Substitutions in a nanobody designed against SdhE

The starting design was a 117-residue nanobody modelled against SdhE, an FAD assembly factor from Pseudomonadota. Structures and binding changes alike were computational predictions, not experimental observations.

Target sequence: MTNNIEIRRRRLKYRTSHTGTKETDILLGSFVEVFIESLDESEIQDFEDLLSIGNDPLVFNWIVSRESAPKEFDTPLLKKIQNHVVERDIL

Starting nanobody: QVQLQESGGGLVQAGGSLRLSCAASGSTISDYIMGWYRQAPGKQRELVAVILNVNTNYADSVKGRFTISRDNAKNTVYLQMDSLRPEDTAVYYCNARDLRNLSLRYWGQGTQVTVSS

Numbering runs sequentially along each chain, without an antibody scheme. The nanobody's CDR2 lay against SdhE's Val64, Ser65, Val86 and Glu87, while Asp31 in CDR1 formed a salt bridge with the target's Arg66. In CDR3, Arg97 and Arg105 engaged SdhE's C-terminal tail, Leu99 touched its Val64, and Leu102 rested on its helical patch of Glu23, Ile26 and Leu27. Each candidate was built on and compared with the incumbent, the best design so far.

1. Ser30Asp changed a CDR1 serine that grazed SdhE's Arg66. The substitution was expected to help, and this candidate became the incumbent. Asp30 hydrogen-bonded to that arginine through its backbone, and framework Leu47 met the target's Arg88, although several CDR3 contacts loosened. An acid near an arginine may be favorable, but the contacts did not clearly explain the gain.

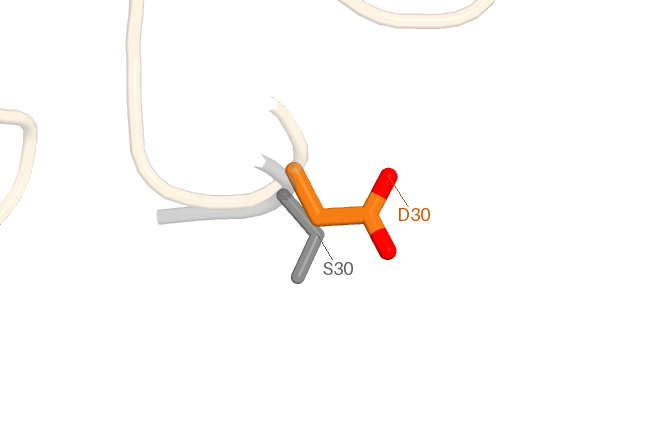
Ser30Asp, with the old side chain gray and the new one orange; target residues, blue in these close-ups, are too distant to appear here. Each close-up shows one of several predicted models, with close polar atoms joined by dashes; some don't hold up in repeat predictions, and the text doesn't count them.

2. Ile33Phe, Asn53Ile and Arg105Lys came together. Ile33 in CDR1 had brushed SdhE's Val85, Asn53 in CDR2 had bonded to its Val64 backbone and touched Ser65, and Arg105 had no steady partner. The combination was expected to hurt badly and was dropped. No reliable pose emerged, leaving the responsible substitution unknown.

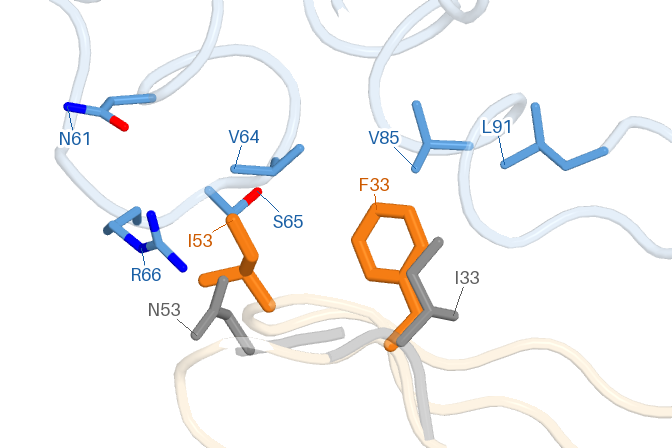
Asn53Ile and Ile33Phe laid onto the earlier pose, near SdhE's Val64, Ser65 and Val85.

3. Thr56Val, Arg97Trp and Leu99Tyr altered CDR2 and CDR3. Arg97 had rested on the target's Leu91, while Thr56 skimmed its Val86 and Leu99 its Glu23, Phe60, Val64 and Arg66. These too were expected to hurt severely, and the incumbent stayed. The complex could not be placed confidently; the larger aromatic rings may have been hard to accommodate.

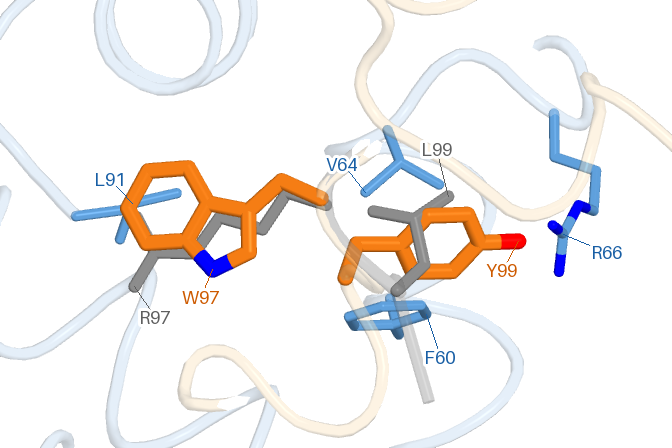
Leu99Tyr and Arg97Trp laid onto the earlier pose, with SdhE's Phe60, Val64, Arg66 and Leu91.

4. Asn57Lys replaced a CDR2 residue that bonded to the backbone of SdhE's Val86 and packed against Val86 and Glu87. It was expected to hurt and was not kept. The lysine retained the packing but bonded to the target's Glu87 backbone instead, and Leu47 lost the target's Arg88. In this pose the new charge found no salt bridge that might have compensated.

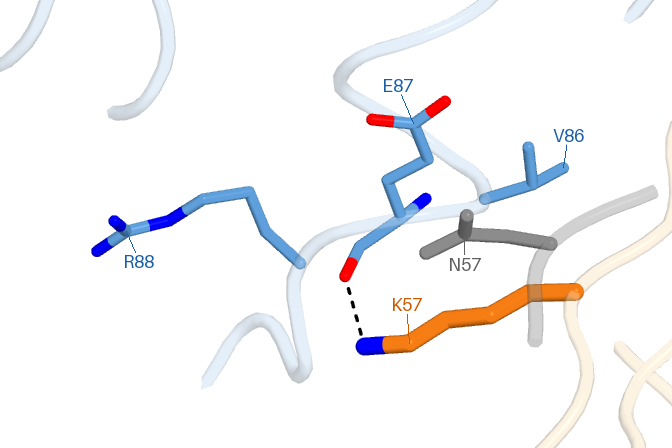
Asn57Lys beside SdhE's Val86, Glu87 and Arg88.

5. Thr56Asp, Arg97Pro and Leu102His changed the threonine near SdhE's Val86, the arginine on its Leu91 and the leucine on its helical patch. Together they were expected to hurt greatly and were discarded. The pose was uncertain. Proline could have distorted CDR3, and histidine is a poor stand-in for leucine on a greasy surface, but neither effect was isolated.

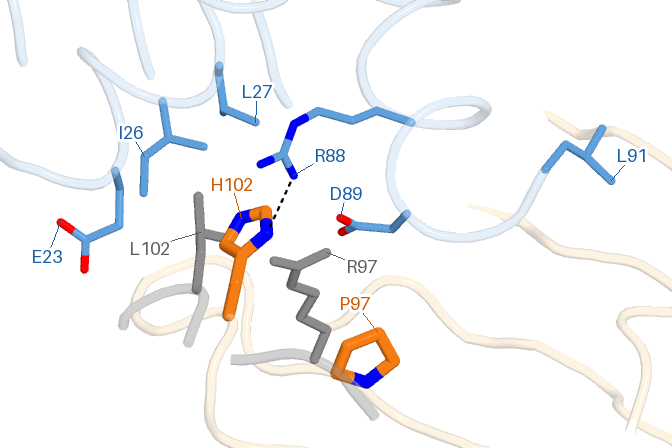
Leu102His and Arg97Pro, with SdhE's Glu23, Ile26, Leu27 and Leu91.

6. Arg97Tyr changed only the arginine lying against the target's Leu91. By itself it was expected to hurt badly, so Arg97 stayed. No dependable pose remained. A long, flexible cation probably suits the acidic tail better than a ring does, which could also account for the earlier tryptophan and proline candidates.

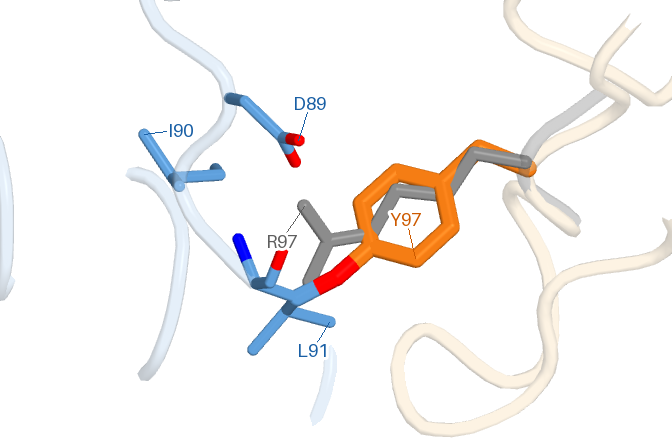
Arg97Tyr beside SdhE's Asp89, Ile90 and Leu91.

7. Leu102Gln put an amide in place of the leucine on SdhE's Glu23, Ile26 and Leu27. This was expected to hurt and was set aside. The model could not settle on an arrangement, plausibly because the patch had lost its hydrophobic cover with nothing to replace it.

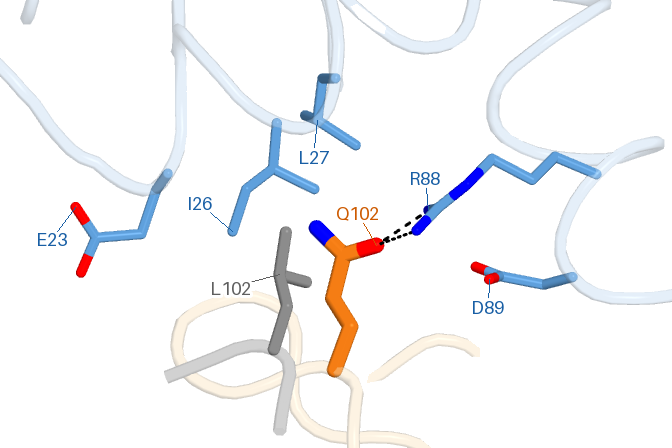
Leu102Gln, with SdhE's Glu23, Ile26, Leu27, Arg88 and Asp89.

8. Val50Arg replaced a CDR2 valine packed against the target's Val86. Binding was expected to stay about the same, and the incumbent held. Arg50 bonded to that residue's backbone and, along with Arg105, formed a salt bridge to SdhE's Asp89, while Leu47 lost the target's Arg88. The polar gains apparently just offset the lost packing.

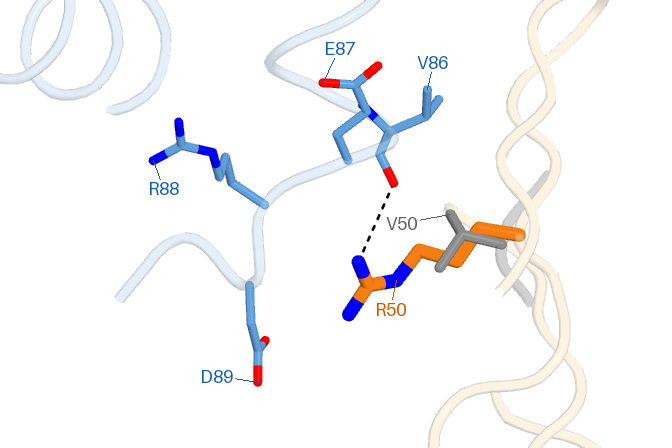
Val50Arg near SdhE's Val86 and Asp89.

9. Asn57Lys, Arg100Leu and Leu102Gln were combined. Asn57 had held SdhE's Val86 and Glu87, Arg100 in CDR3 had only grazed its Glu23, and Leu102 had covered the helical patch. The set was expected to help greatly and became the incumbent. The pose shifted: Leu100 took over the patch, Gln102 hydrogen-bonded to the target's Arg88 and Asp89, and Lys57 reached its Asn83 and formed a salt bridge with Glu87. The nanobody's Tyr37, Leu47 and Val50 gathered around SdhE's Ile90, while CDR1 let go of the target's Arg66. Two of these substitutions had been unfavorable alone, so Leu100 plausibly enabled an arrangement in which they were useful, although it was never tried singly.

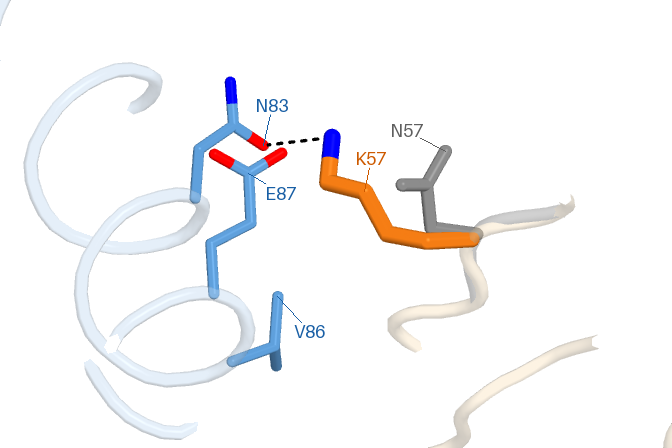
Asn57Lys, with the old binder laid onto the new pose beside SdhE's Asn83, Val86 and Glu87.

10. Thr56Ile changed a CDR2 residue that now had no steady target contact. It was expected to make little difference and was not adopted. The isoleucine found no partner either, consistent with a position outside the interface.

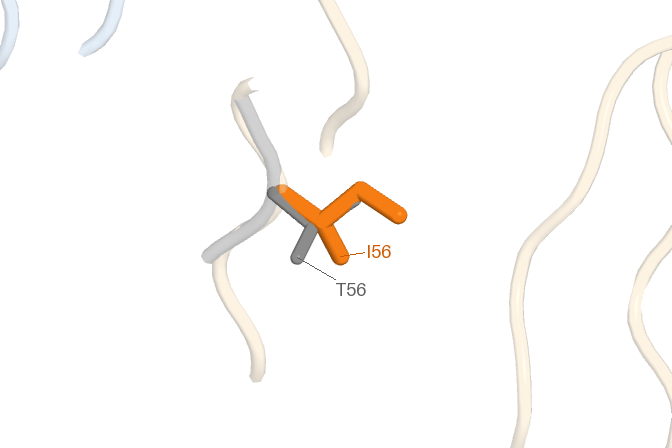
Thr56Ile, with no target residue close enough to be drawn.

11. Arg97Lys, Leu100Arg and Gln102Leu all fell in CDR3. Arg97 had bonded to the backbone of SdhE's Val86 and Arg88 and packed on Asp89 and Ile90; Leu100 had covered the helical patch, and Gln102 had held the tail. The trio was expected to hurt heavily and was rejected. Lys97 lost the target's Val86 and Ile90, and Arg100 kept only Glu23 of the patch while approaching the like charge of SdhE's Arg66. Leu102 returned to the target's Ile26 and Leu27, and CDR1 regained Arg66. This partial reversion suggested that the newer arrangement depended on these CDR3 positions collectively.

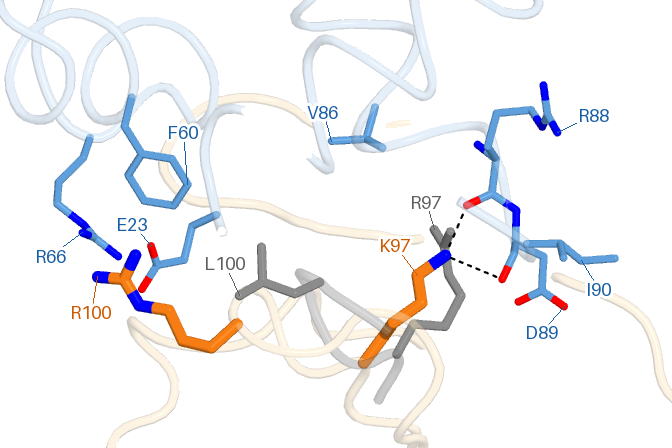
Arg97Lys and Leu100Arg, with SdhE's Glu23, Arg66, Val86, Arg88 and Asp89.

12. Leu100Lys changed just the leucine on SdhE's Glu23, Ile26 and Leu27. It was expected to hurt sharply, and the leucine was retained. Lys100 touched only the glutamate, and Tyr37, Val50 and Arg97 all lost the target's Ile90. Despite the nearby acid, this site seemed to need a hydrophobic side chain, which may also steady the grip on the tail.

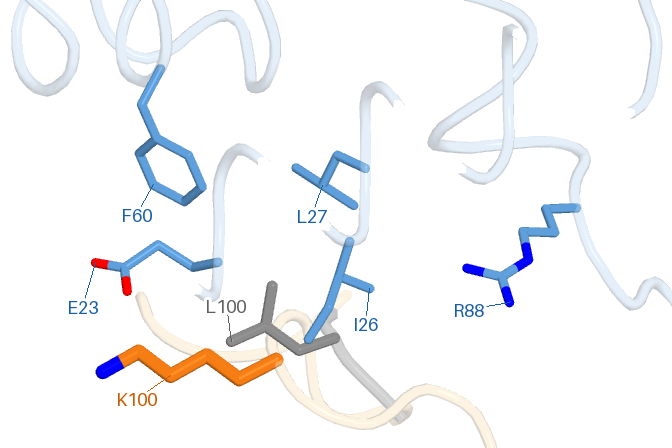
Leu100Lys beside SdhE's Glu23, Ile26 and Leu27.

13. Lys57Thr shortened the residue engaging SdhE's Asn83, Val86 and Glu87. The change was expected to hurt, so the lysine remained. Threonine made only glancing contact with the target's Val86 and Glu87, presumably lacking the reach and charge that had become useful in the shifted pose.

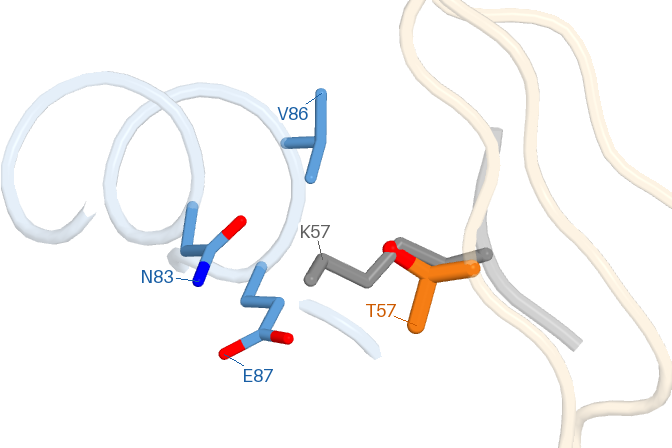
Lys57Thr near SdhE's Asn83, Val86 and Glu87.

14. Asn53Trp, Thr56Ile and Asn101Asp arrived together. Asn53 had bonded to SdhE's Val64 backbone and touched Ser65 and Arg66; neither Thr56 nor CDR3's Asn101 had a steady contact. This candidate was expected to help and took over as incumbent. Trp53 traded the hydrogen bond for packing across all those target residues, while Ile56 and Asp101 stayed unengaged. The broad indole ring was the likeliest contributor, since Thr56Ile alone had been neutral, but an electrostatic effect of Asp101 could not be excluded.

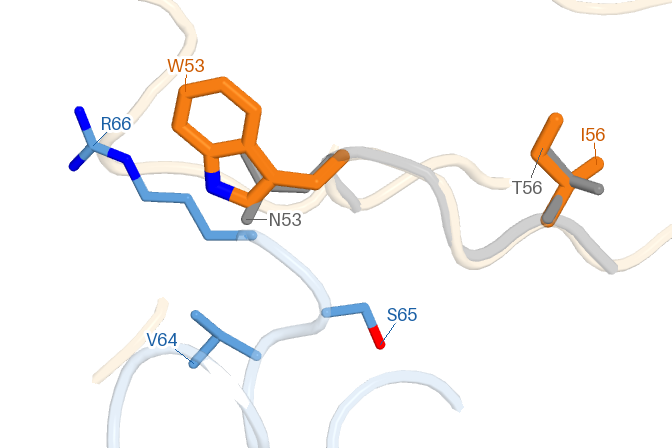
Asn53Trp and Thr56Ile, with SdhE's Val64, Ser65 and Arg66.

15. Val54Ala trimmed a CDR2 valine resting on the target's Ser65. It was expected to help and was carried forward. Ala54 made a backbone-to-backbone hydrogen bond with that serine, and Ile33 now packed on SdhE's Val85 and Val86. Removing the branched side chain probably let the loop sit closer.

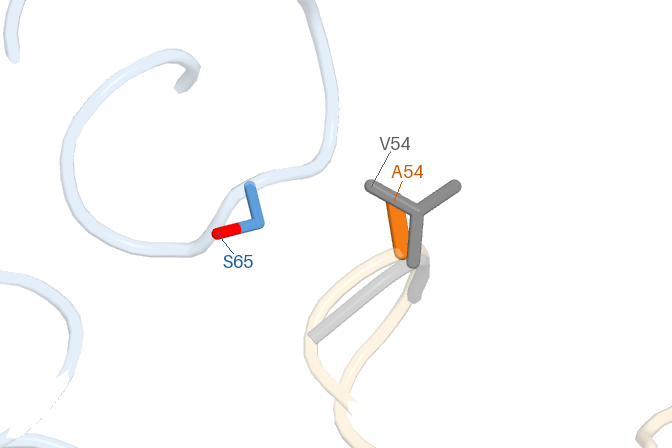
Val54Ala beside SdhE's Ser65.

16. Ile33Pro, Leu52Arg and Leu99Val altered hydrophobic residues across the CDRs. Ile33 had packed on SdhE's Val85 and Val86, Leu52 on its Val64 and Val86, and Leu99 on its Phe60 and Val64, with a backbone bond to Arg88. They were expected to hurt greatly, and the incumbent stood. The pose moved, leaving Pro33 on the target's Asp89 and Val99 on its Glu23, while Lys57 and Arg97 lost hydrogen bonds. Arg52 formed salt bridges with both those acids, but these apparently could not replace the hydrophobic packing.

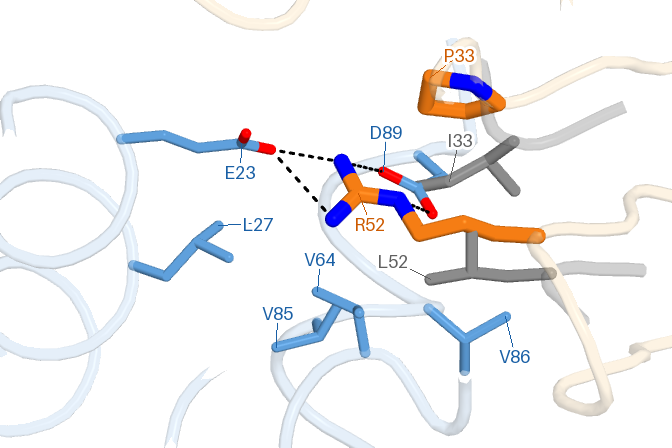
Leu52Arg and Ile33Pro, with SdhE's Glu23, Val64, Val85, Val86 and Asp89.

Candidate 15 was the best overall, with a confidently modelled interface and far better predicted binding than the start. It carried Ser30Asp, Asn53Trp, Val54Ala, Thr56Ile, Asn57Lys, Arg100Leu, Asn101Asp and Leu102Gln.

Final nanobody: QVQLQESGGGLVQAGGSLRLSCAASGSTIDDYIMGWYRQAPGKQRELVAVILWANIKYADSVKGRFTISRDNAKNTVYLQMDSLRPEDTAVYYCNARDLLDQSLRYWGQGTQVTVSS

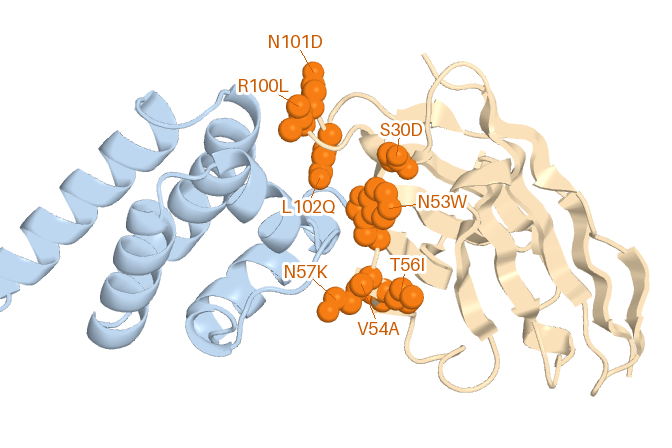
The final complex, with SdhE pale blue, the nanobody pale orange and side chains differing from the start as orange spheres.

The predictions favored a binder that covered SdhE's hydrophobic surfaces while hydrogen-bonding along its tail. Leucine at nanobody position 100 suited the target's Ile26 and Leu27, and Ile33, Leu52 and Leu99 covered its Phe60, Val64, Val85 and Val86. Arg97, supported by Gln102 and Arg105, held the tail, with Tyr37, Leu47 and Val50 around the target's Ile90. In that pose, a long lysine at 57 reached SdhE's Asn83, while a small residue at 54, and probably a broad aromatic at 53, fitted the loop around its Ser65. The predictions argued against replacing Arg97, placing a positive charge at 100, leaving the helical patch without a leucine, or giving up central hydrophobic packing for salt bridges.